User: The target is a rhodanese-related sulfurtransferase from Pseudomonas: MTRLLAVLMMLSMGFPVMAQQVPETIAGASTINVLQARILYEQGAMFVDVRPLREWSWGHVQGAAHLDIDTRFAHLATADIARDTPLVVYCDNDFSQRSAEAVRKAVSWGYSQVYFFRSGYFAWQLLDFPLDKGESNDSQLYAMSYGFKRLTD

The starting design is a 91-residue minibinder: DELTPEEAAELDAEIDRIGAAYSPEGLIELLVAAVQVPDTARPRHRIRRITEYMKDDPEYKDLLEEIKDATTKEGRLAVLREFGLLPPEEQ

Folding the sequences together gives this model.
Amino acid sequence: MTRLLAVLMMLSMGFPVMAQQVPETIAGASTINVLQARILYEQGAMFVDVRPLREWSWGHVQGAAHLDIDTRFAHLATADIARDTPLVVYCDNDFSQRSAEAVRKAVSWGYSQVYFFRSGYFAWQLLDFPLDKGESNDSQLYAMSYGFKRLTD
Amino acid sequence: DELTPEEAAELDAEIDRIGAAYSPEGLIELLVAAVQVPDTARPRHRIRRITEYMKDDPEYKDLLEEIKDATTKEGRLAVLREFGLLPPEEQ
Repeated sequence: MTRLLAVLMMLSMGFPVMAQQVPETIAGASTINVLQARILYEQGAMFVDVRPLREWSWGHVQGAAHLDIDTRFAHLATADIARDTPLVVYCDNDFSQRSAEAVRKAVSWGYSQVYFFRSGYFAWQLLDFPLDKGESNDSQLYAMSYGFKRLTD
Repeated sequence: DELTPEEAAELDAEIDRIGAAYSPEGLIELLVAAVQVPDTARPRHRIRRITEYMKDDPEYKDLLEEIKDATTKEGRLAVLREFGLLPPEEQ
């Protein structure tokens, strides 16, 4: 009786999924590492940061669009930009389910060049690649929709 | 090129956050990338700190010891190729 109850408790107890990695591949997207992400950055690909405002403010890829998955990311579905625009979608690290969800959505909205930067911002930061801090202008997506680029003077 | 004490402390705090934020496999991917960037004081410090952070990992111990013992970027790249973490060198 006691052993059966303990087994049932263990089977019925949720276990914490503390460190479940995101998938390595997502249909319709190309998974890239941090060095490949840097190459796309130099080629002018649009970096999309899907993290909450707090993480964005602590540091983000220089010139990225801040499109939090829970709020502004959905604007990409109706954005006035070409659907063959190269998008590099990232979150913090390879445990961030948010980036995988964002990539799948971008593909479903007809974006044909979606790059899953799976290792995310911490990898970018680790290599001293170009970054900004603080709250950015709310109009980054708006500016890109009207042809303005943060990286152009 | 040398790190000031402030810069070294900043990098140490960075590695503490990153070490907790990645799987061991993810940390190895970061190490592989760090070996490939230009060989300056900051990447060298990060390489050393990642190897120290993972020193007790039984799966990567041999790799990490050889990376730690390599004193040049070329030596570290050769170690990565030996372990199958980089493709063979091509012209």

Where do they meet?

Advisor: All structures and outcomes here are computed predictions, not experimental measurements. The target offers a hydrophobic patch formed by Phe122, Ala123, Leu126, Leu127 and Leu35, which the binder covers with its first two helices. The binder's connecting loop lies against target Asn93, Asp94 and Phe95, while Arg42 and Arg46 on its third helix pair with target Asp128.

User: What does the binder mutation Ser23→Met do?

Advisor: The candidate ranks far lower than the start. The loop serine hydrogen-bonds to target Gln21 and rests against Phe95. Methionine has no hydroxyl, but its modelled placement is too uncertain to show what happens.

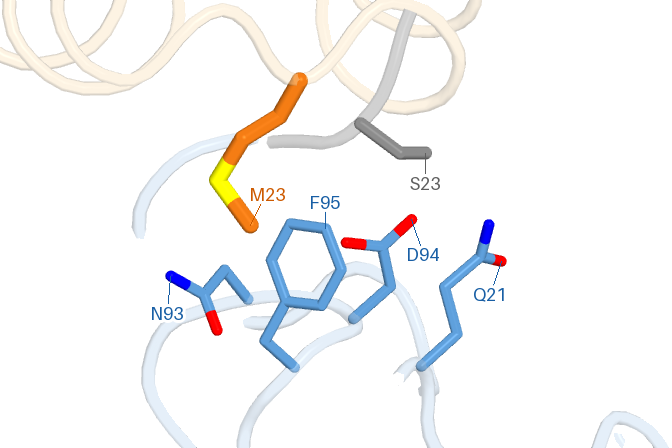
Ser23→Met laid onto the earlier pose near target Gln21, Asn93, Asp94 and Phe95, with the old side chain gray, the new orange and target residues blue. Throughout, dashed lines are the polar contacts of just the one model drawn; the text counts only contacts that most of the models share.

User: What about Ala21→Gly with Tyr22→Met?

Advisor: It ranks about level, so the start remains the incumbent, the best design so far. Glycine keeps the backbone hydrogen bond to target Asn93. Binder Tyr22 touches target Asn93, Asp94, Ser119 and Phe122 and hydrogen-bonds to the backbone of Ser119 and Ala123, whereas methionine reaches only Asn93. Binder Ser23 also loses its bond to target Gln21. The tie could hide opposing effects.

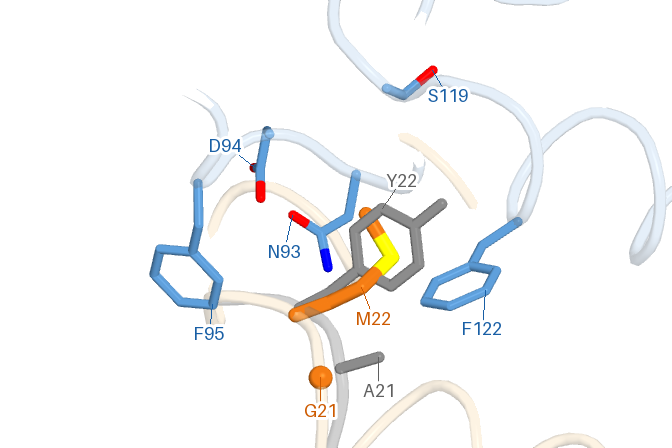
Ala21→Gly and Tyr22→Met near target Asn93, Asp94, Ser119 and Phe122, with the old binder laid onto the new pose.

User: And Ala21→Gly alone?

Advisor: This ranks far higher and becomes the incumbent. At the end of the first helix, alanine touches target Phe122 and bonds through its backbone to Asn93. Glycine instead forms a backbone-to-backbone hydrogen bond with target Asp94, perhaps because having no side chain permits a closer approach or different backbone angles. This suggests that Tyr22→Met cancels the gain in the previous candidate.

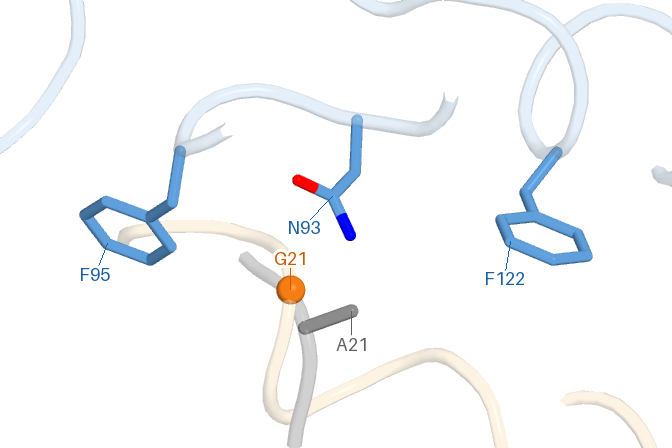
Ala21→Gly beside target Asn93, Phe95 and Phe122.

User: How does Ala33→Val with Arg46→Phe fare?

Advisor: It is predicted to bind far worse. On the second helix, valine adds target Val34 and Leu127 to alanine's contact with Leu35. Phenylalanine still touches target Leu126 but cannot make arginine's hydrogen bond to that backbone or its salt bridge to Asp128. The binder shifts, and its Gly21 loses the bond to target Asp94. Either mutation could be responsible.

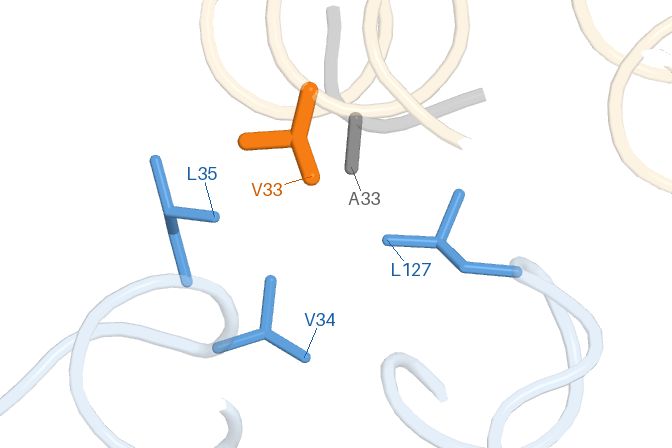
Ala33→Val beside target Val34, Leu35 and Leu127.

User: What happens with Ile18→Leu?

Advisor: The candidate ranks lower. This first-helix isoleucine spans target Phe122 and Leu126, while leucine meets only Phe122, although binder Glu14 gains a hydrogen bond to target Gln125. The two side chains are equal in size, so branching may matter to the fit.

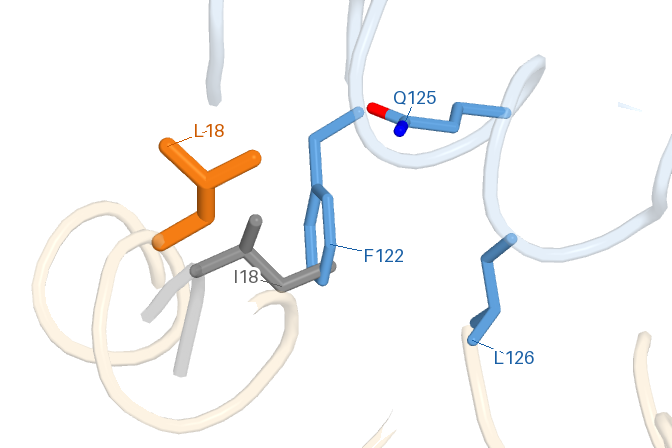
Ile18→Leu beside target Phe122, Gln125 and Leu126.

User: And Glu25→Ala with Pro58→Glu?

Advisor: The pair ranks higher, and both are carried forward. Neither position 25 in the second helix nor position 58 in a loop keeps a consistent hold on the target, before or after. Binder Ala33 gains contact with target Leu127, but the contacts do not clearly explain the improvement.

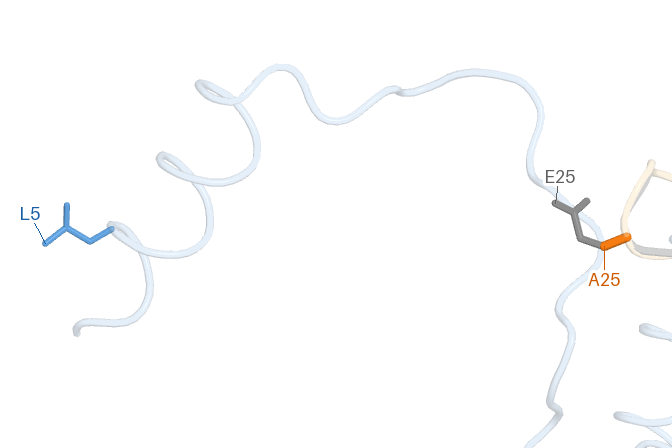
Glu25→Ala with target Leu5.

User: What about Gly21→Asn with Ser23→Tyr?

Advisor: Predicted binding is far worse. Asparagine touches target Phe122 but gives up glycine's backbone bond to Asp94. Tyrosine settles against target Phe95, which serine only grazes in the incumbent. Binder Ile15 and Val37 also part from target Leu126 and Phe129, respectively. Added bulk may disturb the loop's fit, though neither mutation is isolated.

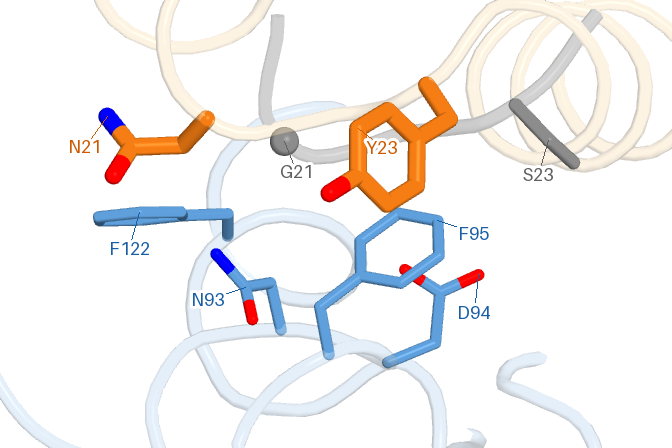
Gly21→Asn and Ser23→Tyr beside target Asn93, Asp94, Phe95 and Phe122.

User: How about Gly21→Ala with Arg42→Gln?

Advisor: This ranks far lower. It replaces the glycine bonded to target Asp94 and removes a charge paired with Asp128. No reliable pose emerges, so the new contacts are unknown, but the earlier comparison at position 21 suggests that alanine contributes.

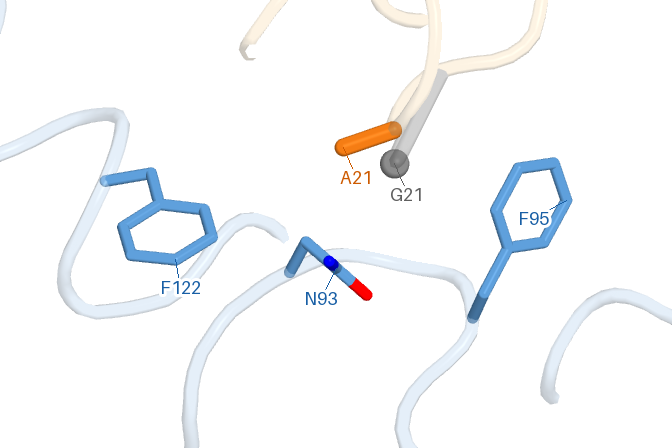
Gly21→Ala beside target Asn93, Phe95 and Phe122.

User: And Gly21→Thr with Arg42→Lys?

Advisor: The candidate is predicted to bind far worse. Threonine merely brushes the target and loses the backbone bond to its Asp94, although binder Ser23 gains a bond there. Lysine keeps the positive charge but here loses the salt bridge to target Asp128. Either loss could matter.

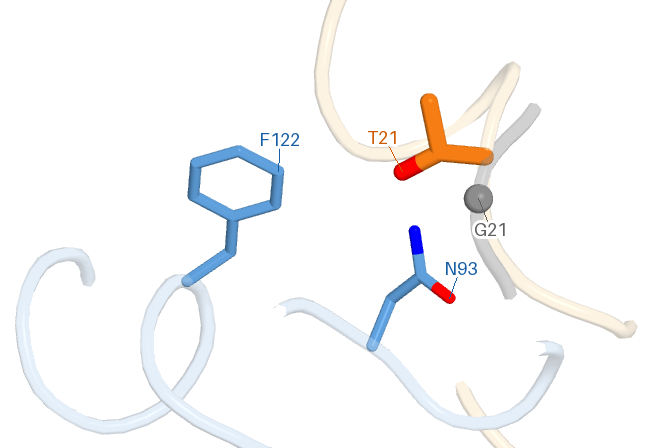
Gly21→Thr near target Asn93 and Phe122, with the old binder laid onto the new pose.

User: What do Ile18→Leu and Tyr22→Phe do together?

Advisor: They rank lower. Leucine here adds target Leu126 to isoleucine's contact with Phe122, so it is able to reach both. Phenylalanine lies against target Phe122, Ala123 and Leu126, leaving Asn93 and Asp94 and losing the bonds to the Ser119 and Ala123 backbone. The missing hydroxyl may contribute, but Ile18→Leu also ranks lower alone.

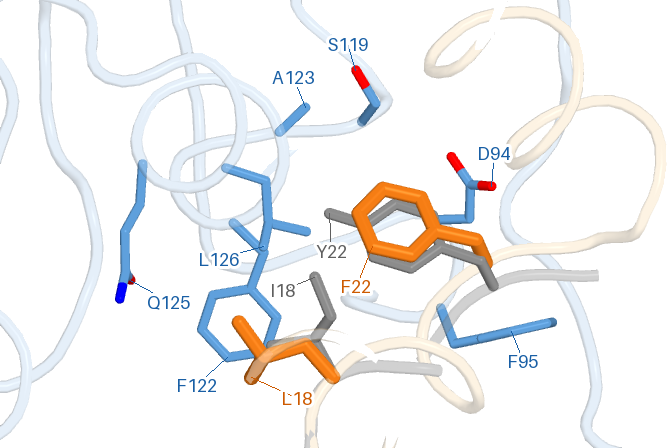
Ile18→Leu and Tyr22→Phe beside target Asp94, Ser119, Phe122, Ala123 and Leu126.

User: What about Tyr22→Asn?

Advisor: It ranks far lower. The short amide only skims target Asn93, Phe95 and Phe122, without tyrosine's packing or hydrogen bonds. Binder Gly21 switches its bond from target Asp94 to Asn93. Polarity alone seems insufficient where a long aromatic side chain both covers the surface and reaches the target's backbone.

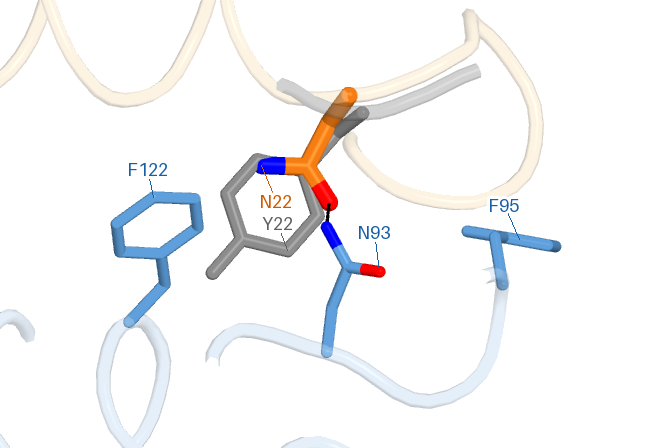
Tyr22→Asn near target Asn93, Phe95 and Phe122, with the old binder laid onto the new pose.

User: And Ile15→Tyr with Arg42→Lys?

Advisor: The prediction is far worse binding. The first-helix isoleucine rests on target Leu126, whereas the larger tyrosine finds no lasting contact. Lysine again falls short of a salt bridge with target Asp128. The hydrophobic and charged losses cannot be separated here.

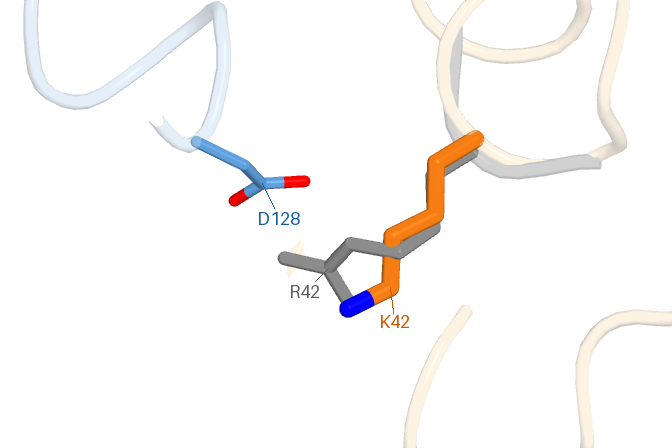
Arg42→Lys beside target Asp128.

User: How does Glu14→Leu fare?

Advisor: This candidate ranks lower. In the first helix, glutamate's hydrogen bond to target Gln125 gives way to leucine packing against Phe122, Gln125 and Leu126. Meanwhile binder Ile15, Ile18 and Ala33 lose target Leu126, Phe122 and Leu127, respectively. The new hydrophobic contact appears to come at the expense of existing ones.

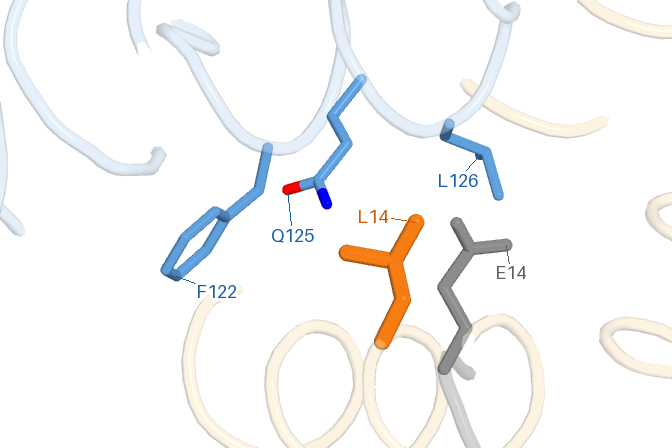
Glu14→Leu beside target Phe122, Gln125 and Leu126.

User: What does Arg42→Ala do?

Advisor: It is predicted to bind worse. Short, uncharged alanine hardly reaches target Asp128, and the salt bridge disappears. As a single mutation, this is the clearest indication that the charge pair helps.

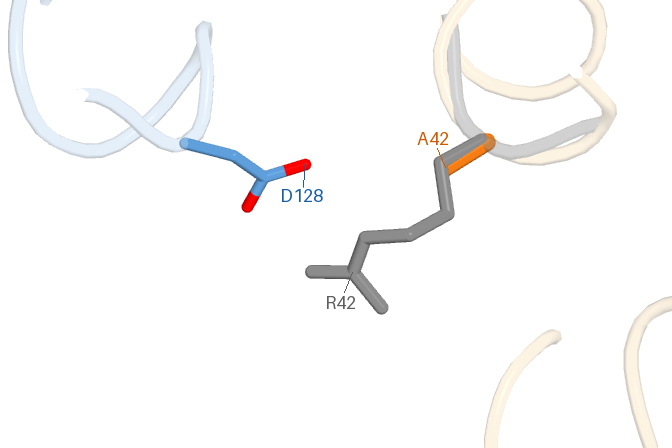
Arg42→Ala near target Asp128, with the old binder laid onto the new pose.

User: And Arg42→Lys with Arg46→Leu?

Advisor: The pair ranks lower. This time lysine keeps the salt bridge to target Asp128. Leucine stays against target Leu126 but loses arginine's bond to that backbone and its own bridge to Asp128. Binder Ile15 and Ala33 also lose packing. The polar losses at position 46 are a plausible cause, though not an isolated one.

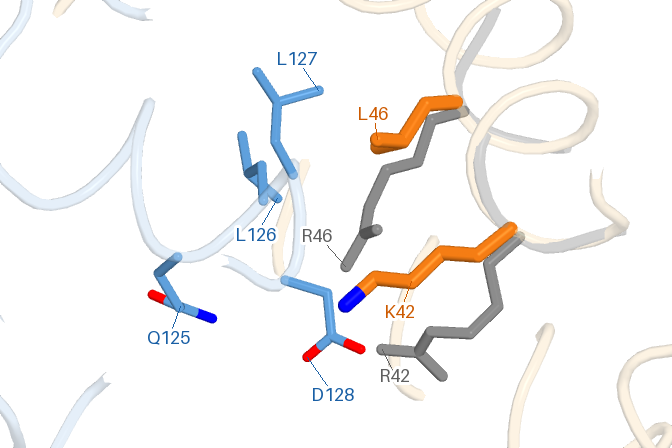
Arg42→Lys and Arg46→Leu near target Gln125, Leu126, Leu127 and Asp128, with the old binder laid onto the new pose.

User: What about Leu30→Ile with His45→Gln?

Advisor: It ranks higher and becomes the incumbent. On the second helix, isoleucine touches target Ala123 and Leu126, where leucine meets only Ala123. Position 45, in the third helix, has no persistent target contact either way. Binder Arg46 loses its salt bridge to target Asp128, so that bridge seems dispensable. Better packing may explain the gain, but the mutations are not separated.

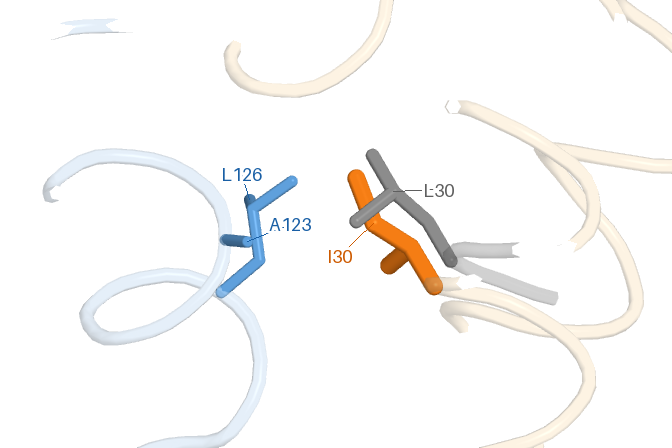
Leu30→Ile beside target Ala123 and Leu126.

User: Which design is best overall?

Advisor: The one carrying Ala21→Gly, Glu25→Ala, Leu30→Ile, His45→Gln and Pro58→Glu ranks far higher than the start and has a confidently predicted interface: DELTPEEAAELDAEIDRIGAGYSPAGLIEILVAAVQVPDTARPRQRIRRITEYMKDDEEYKDLLEEIKDATTKEGRLAVLREFGLLPPEEQ

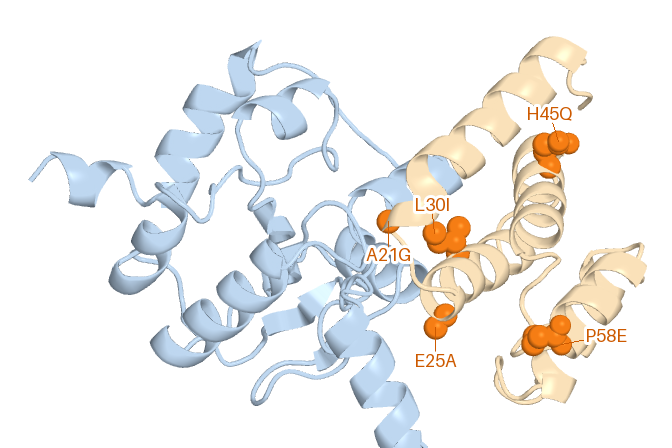
The final complex, with the target pale blue, the binder pale orange and side chains that differ from the start as orange spheres.

User: What does this target want from a binder?

Advisor: Beside the target's Asp94 loop, the predictions favor glycine at binder position 21 for backbone pairing, and tyrosine at 22 for packing and hydrogen bonds to the backbone of target Asp92, Ser119 and Ala123. The binder's small, polar Ser23 also bonds to target Asp94.

Over the hydrophobic patch, they favor binder isoleucines at 15, 18 and 30 around target Leu126, with a small alanine at 33 against target Leu35 and Leu127. At the edge, they favor arginine at 42 for target Asp128 and at 46 for the backbone of target Leu126.

They disfavor a side chain at 21, a replacement for Tyr22, bulk at 23, leucine at 14 or 18, and removal of either arginine. The preferences at 15, 30, 33 and 46 are less certain, because they rest on paired mutations.